Interviewer: A tryptophan in one of the target's loops meets several framework residues of this nanobody. What are the two proteins?

The target, a Streptomyces protein with a chagasin (proteinase inhibitor I42) domain: MGGSVGEVRVSARDSLVRVRAGDDVVVELPENPSTGYRWEITGIEGLDVTGDDHTPAPPGPAGAELVGAGGTRVLRLRAEKAGEGRLELAYRRPWEAEGENEGEYALRVTVV

The starting nanobody, numbered sequentially rather than by an antibody scheme: EVKLVESGGGLVQPGGSLRLSCAASGSISSFSIIGWYRQTPGKQRDLVADISSSGNTYYGDSVKGRFTISRDNTKNTVYLQMNSLKPEDTAVYYCYGQLRVGRGYWGQGTQVTVSS

In silico complex, binder last:
């Protein structure tokens, strides 16, 4: 056993992941804040958020709008205790009412 | 309950500067991302800039290089330094804090008017 924290990366295609207690789960999801849409956590259990960042896409040539070239939302979650964890997200505009979701993501985490 | 209160708006000539403040009544550490949106009448809100709890920043393309967002956790305040202001920066500027879980909080907005 090394002394460093393990790290498991998941994306929109992953709905289930297995990790060890003390590992980080890094969730990477497409996000284009210029459209107003942001991922918002709607449910979380058995996991602690330790990082929450956005990595922008590189700019296009000559200042062209980057249609479909949004950045990446990067959530870092710590799985402290063995058991079942979950994460639920909604992709929505912060000024719009609940139920205006453009998308959703759900992840179940088995922590050993 | 957290309240966000903006200040620092006003009337300024093109090329001038303003500094907006967003003070939180509770702990600013409650927000995973906090920042500024702006809105002109008849249009949807646009993201101006935000800053994460780790200090990472995002800027809209139209303000990059002119605006700087910063965060002071000891004062529970986020700042938006706006330089080289243009008439198209005229808008109501809203502070928005995204909670780690659940819905975020909006300030009431502060008017910025760039005009000669």
């Amino acid at each position: 056993m090394g002394g460093s924290v393990g790290e498991v990366r998941v994306s929109a295609r992953d709905s289930l992941v297995r990790v060890r207690a003390g590992d980080d789960v890094v969730v990477e999801l497409p996000e284009n804040p210029s459209t107003g849409y942001r991922w918002e956590i709607t449910g979380i259990e058995g996991l602690d958020v330790t990082g929450d960042d956005h990595t922008p896409a590189p700019p296009g040539p000559a200042g062209a709008e980057l249609v479909g070239a949004g950045g990446t939302r990067v959530l870092r979650l710590r799985a402290e205790k063995a058991g079942e964890g979950r994460l639920e997200l909604a992709y929505r505009r912060p000024w719009e009412a609940e139920g205006e979701n453009e998308g959703e993501y759900a992840l179940r985490v088995t922590v050993v | 309950e957290v309240k966000l209160v903006e200040s620092g708006g006003g009337l300024v000539q093109p090329g001038g500067s303003l500094r907006l403040s967003c003070a939180a009544s509770g702990s600013i550490s409650s927000f995973s991302i906090i920042g500024w949106y702006r809105q002109t009448p008849g249009k949807q809100r646009d993201l101006v800039a935000d800053i994460s709890s780790s200090g990472n920043t995002y800027y809209g393309d139209s303000v990059k290089g002119r605006f700087t967002i910063s965060r002071d956790n000891t004062k529970n305040t986020v700042y938006l330094q706006m330089n080289s202001l243009k008439p198209e920066d005229t808008a109501v500027y809203y502070c928005y804090g995204q909670l780690r879980v659940g819905r975020g909080y909006w300030g009431q907005g502060t008017q910025v008017t760039v005009s000669s």

Designer: All structures and binding effects here are computed, not measured. That tryptophan is target W95, cradled by binder Y37, Q44, R45 and W106. The CDRs reach the strands carrying target R38, I41 and D52.

Interviewer: What does G102D do in the binder's CDR3?

Designer: It weakens predicted binding. Glycine makes a backbone hydrogen bond with target I41, whereas aspartate only grazes target E40, and the pose shifts. An acid may be unwelcome beside another acid.

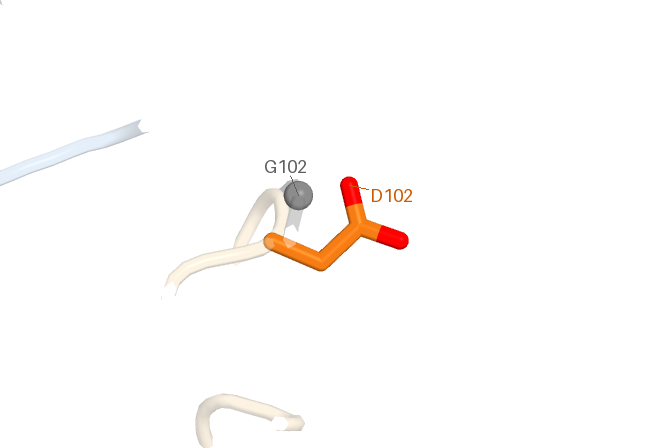
G102D with the old binder laid onto the new pose and no target residue near enough to draw; close-ups show old side chains gray, new ones orange and target residues blue. Dashes in these pictures mark polar contacts in a single prediction; a bond that most other predictions lack is treated as absent in the text.

Interviewer: How about S32A in CDR1, with D50T and S54F in CDR2?

Designer: Predicted binding is stronger, making this mutant the incumbent. Binder F54 trades a hydrogen bond to target D53 for packing along target V49, T50, G51 and D52. Binder A32 loses serine's hydrogen bond to target D52, and binder T50 reduces a salt bridge with target R38 to a hydrogen bond. The ring's packing plausibly helps, but no substitution is isolated.

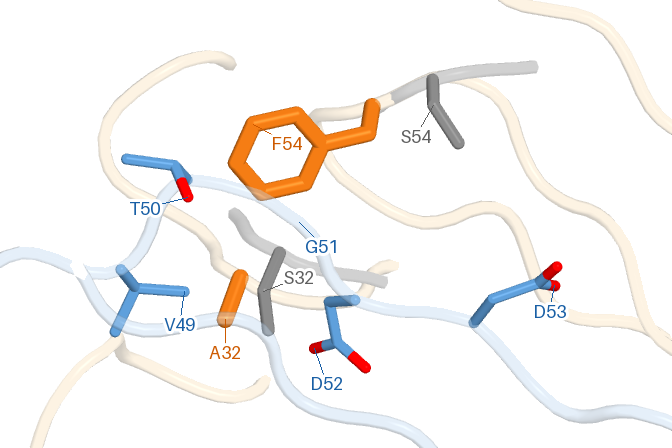
S54F and S32A with target V49, T50, G51, D52 and D53.

Interviewer: And I33R in CDR1, plus Q98N and L99D in CDR3?

Designer: Together they give weaker predicted binding. Isoleucine scarcely meets the target, while arginine forms a salt bridge with target D52 but approaches the positive target R38 and R73. Binder N98 still packs against target E40, and D99 brushes target I41, where leucine had no steady contact. Any of them could be responsible.

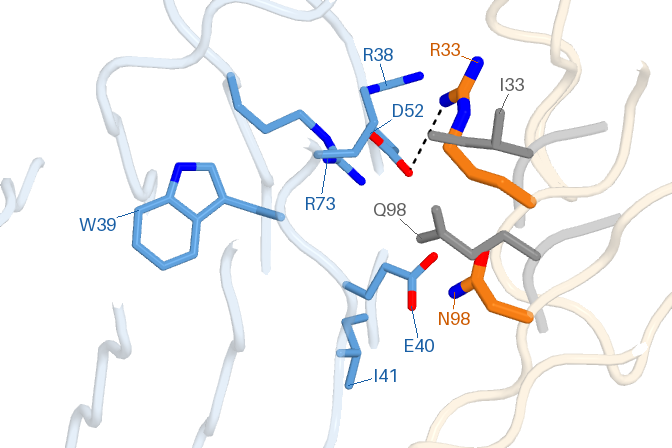
I33R and Q98N with target R38, E40, I41, D52 and R73.

Interviewer: What about F54N with R100H in CDR3?

Designer: Predicted binding is far weaker. The pose shifts, and asparagine hydrogen-bonds to target D53 in place of the ring's broad packing. Binder H100 reaches target V49 and D52, where arginine only skimmed target I41. I suspect the lost ring, though two things change.

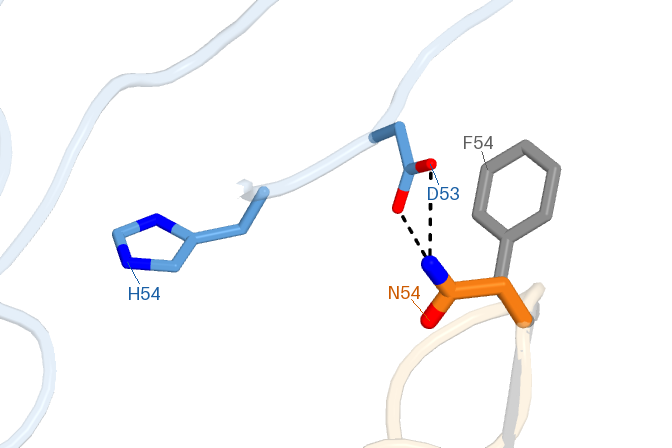
F54N with target D53 and H54, the old binder laid onto the new pose.

Interviewer: What happens with A32F?

Designer: Predicted binding is about the same, so the incumbent stays. Alanine hardly reaches target D52, while phenylalanine packs against target I41, V49, D52 and L75. Binder Y37 and S52 each lose a contact, which may cancel the gain.

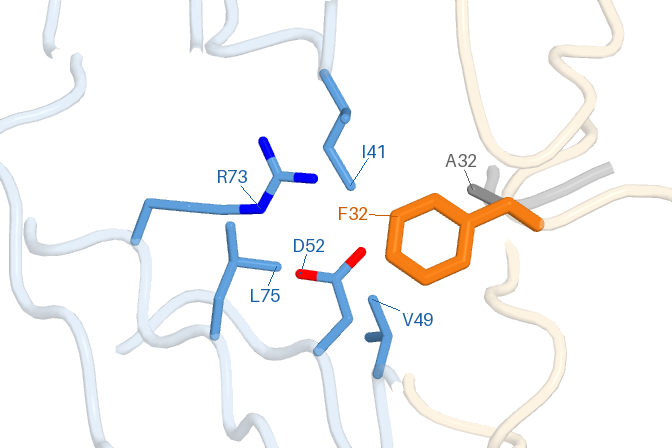
A32F with target I41, V49, D52, R73 and L75.

Interviewer: And N56Y in CDR2?

Designer: That mutant has weaker predicted binding. Tyrosine keeps the packing against target D53 but loses asparagine's hydrogen bond to the backbone of target D52. A small amide probably fits this strand better.

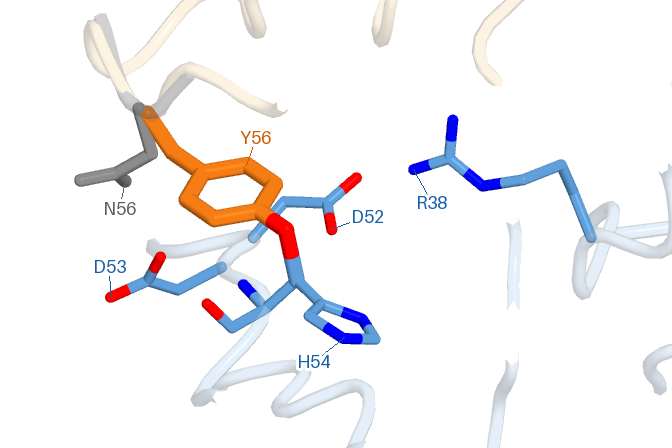
N56Y with target R38, D52, D53 and H54.

Interviewer: What if T50D restores the binder's aspartate?

Designer: Predicted binding gets stronger, and the substitution is kept. The hydrogen bond to target R38 becomes a salt bridge again, and binder Q44 regains its packing against target W95. So the earlier gain probably came despite D50T.

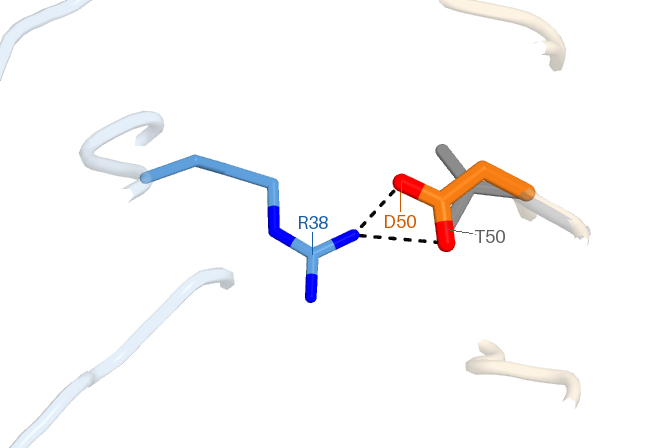
T50D with target R38.

Interviewer: How do F54N, N56Y and the CDR3 substitution G104R combine?

Designer: They leave predicted binding far weaker. The mutant has no reliable pose, so its contacts cannot be read. Binder G104 had no steady contact, but replacing F54 and N56 disturbs both of their holds around target D52.

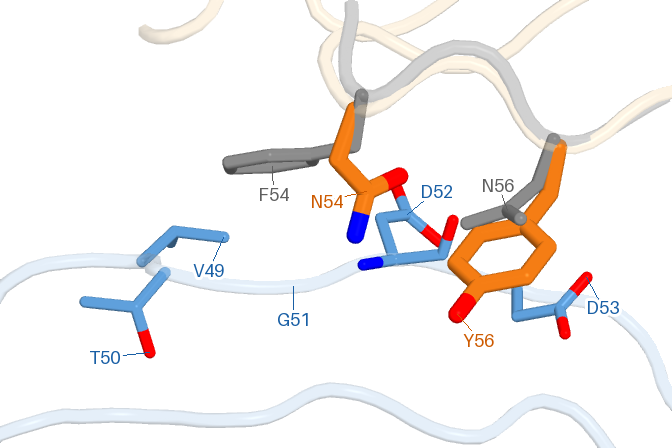
F54N and N56Y laid onto the earlier design's pose, with target V49, T50, G51, D52 and D53.

Interviewer: And I33R paired with R100H?

Designer: Stronger predicted binding makes this the new incumbent. Binder R33 turns isoleucine's glancing contacts into a salt bridge with target D52 and packing against target R38, despite the positive charges nearby. H100, like the arginine before it, just brushes target I41. The contacts point to R33, but neither substitution is tested alone. Both appeared earlier in weaker mutants, so a combination says little about each member.

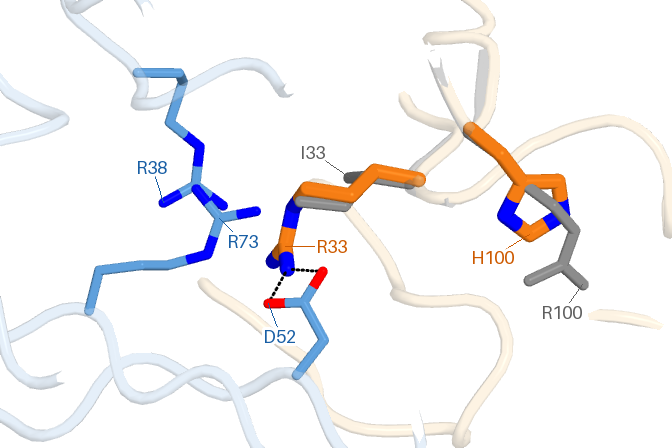
I33R and R100H with target R38, D52 and R73.

Interviewer: What does G104R do alone?

Designer: Predicted binding is weaker. Where glycine made no lasting contact, arginine hydrogen-bonds to the backbone of target P94 and E96 and forms a salt bridge with target E98. However, it nears the positive target R92, and binder V101 loses its packing against target I41 and T42. It may also compete with binder R103, which already serves that loop.

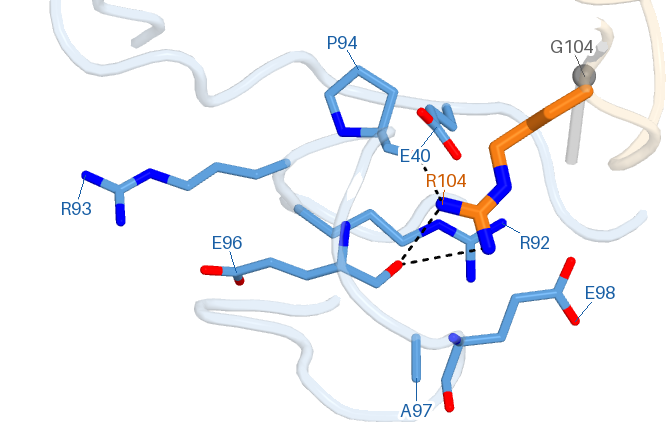
G104R with target R92, P94, E96 and E98.

Interviewer: And F54N with N56Y?

Designer: The result is far weaker predicted binding. Binder N54 swaps the ring's packing for a hydrogen bond to target D53, and both Y56 and binder S52 lack the former bonds to target D52's backbone. N56Y alone cost less in an earlier incumbent, which suggests F54 matters.

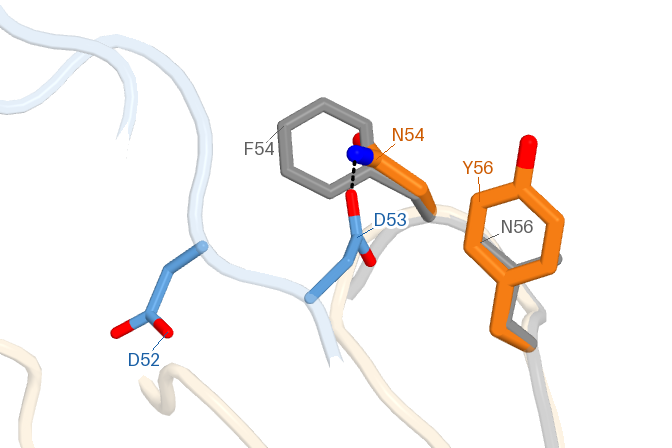
F54N and N56Y with target D52 and D53, the old binder laid onto the new pose.

Interviewer: What about Y58W in CDR2 with H100I?

Designer: Predicted binding is essentially unchanged, and neither is kept. Tryptophan retains tyrosine's packing against target P33 and H54 and adds target S34. Isoleucine, like histidine, only grazes target I41. Both positions seem tolerant.

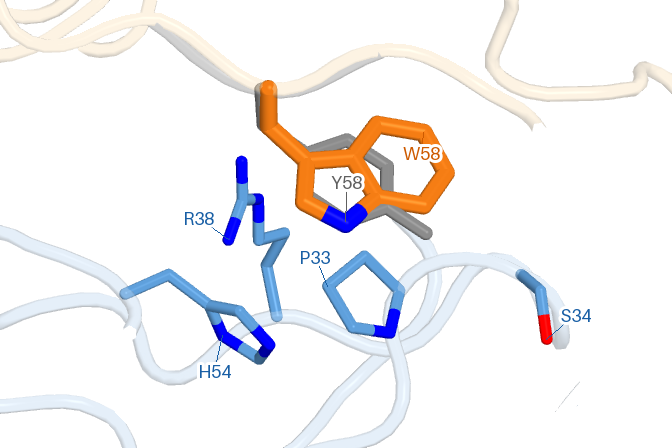
Y58W with target P33, S34, R38 and H54.

Interviewer: And D50G?

Designer: That one substitution makes predicted binding far weaker. Glycine has no side chain to pair with target R38, and no dependable pose emerges. Aspartate outdoes threonine, which holds a pose where glycine cannot, so this pairing probably anchors the binder.

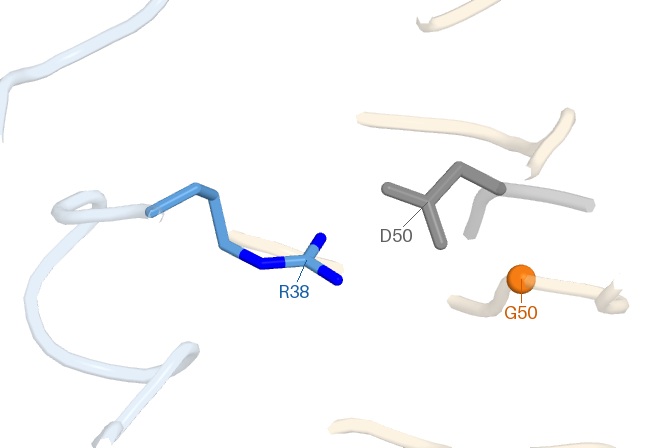
D50G with target R38.

Interviewer: How do A32F, N56Y and G104R fare?

Designer: Far weaker predicted binding follows. Binder F32 adds packing against target I41, V49 and D52, but Y56 loses the backbone bond to target D52. R104 bonds to the backbone of target P94 and E96, while binder R103 loses its bond to P94, again suggesting competition. The costs of N56Y and G104R may add up.

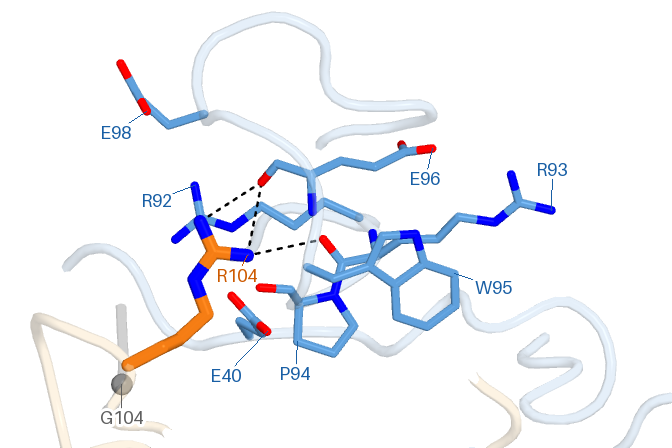
G104R with target R92, P94, W95, E96 and E98.

Interviewer: And A32F with F54N and N56Y?

Designer: Here too, predicted binding is far weaker. Binder F32 reaches target I41, V49 and D52, but N54 retains only packing against target G51 and a bond to target T50's backbone. Y56 packs without asparagine's hydrogen bond. A ring at binder position 32 apparently cannot make up for these losses.

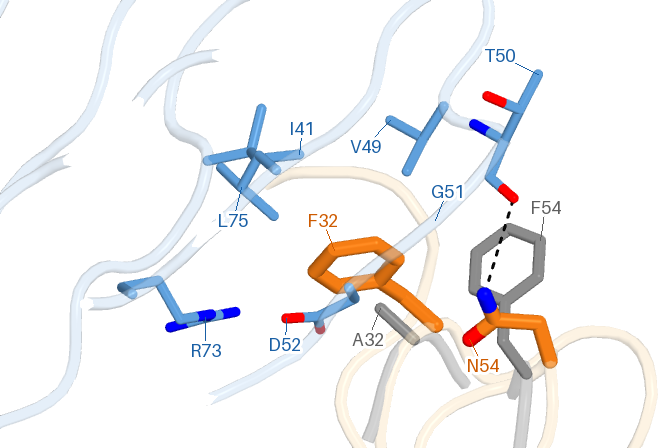
F54N and A32F with target I41, V49, T50, G51 and D52.

Interviewer: What does R33Y do?

Designer: It yields weaker predicted binding. Tyrosine packs against target R38, D52 and R73 and hydrogen-bonds to the latter two, but gives up the salt bridge with D52. Binder Y96 also loses its bond to target E40. The charge pairing seems worth the nearby repulsion.

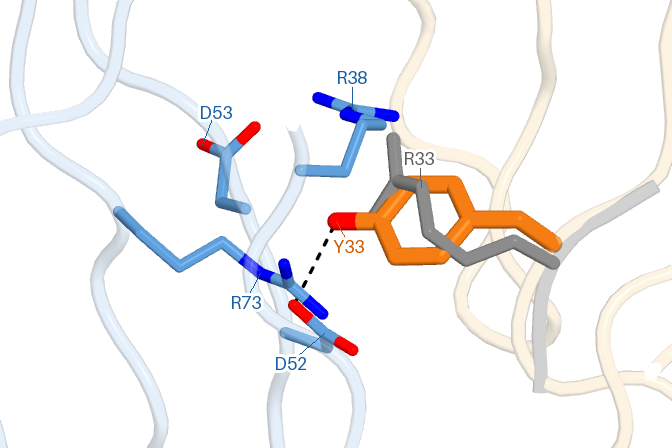
R33Y with target R38, D52, D53 and R73.

Interviewer: Which design is best overall?

Designer: The one carrying S32A, I33R, S54F and R100H, with D50 restored. Its predicted binding is far stronger than the start's, and its interface is modelled confidently.

Its sequence: EVKLVESGGGLVQPGGSLRLSCAASGSISSFARIGWYRQTPGKQRDLVADISSFGNTYYGDSVKGRFTISRDNTKNTVYLQMNSLKPEDTAVYYCYGQLHVGRGYWGQGTQVTVSS

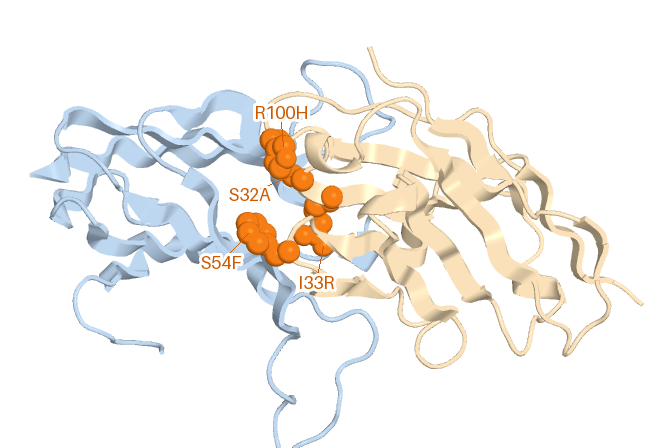
The final complex, target pale blue and binder pale orange, with side chains that differ from the start as orange spheres.

Interviewer: What does this target want from a binder?

Designer: The predictions favor an acid at binder position 50 for target R38 and an arginine at 33 for target D52. They favor an aromatic ring at 54 along target V49 to D52, and a small amide at 56 for that strand's backbone. Binder Y37, Q44, R45 and W106 surround target W95, though they go unvaried.

Binder positions 32, 58 and 100 appear flexible. The predictions argue against losing the acid at 50 or the ring at 54, against tyrosine at 33 or 56, and against replacing binder G102 with aspartate or G104 with arginine. Extra contacts seem to offer little when they displace existing ones.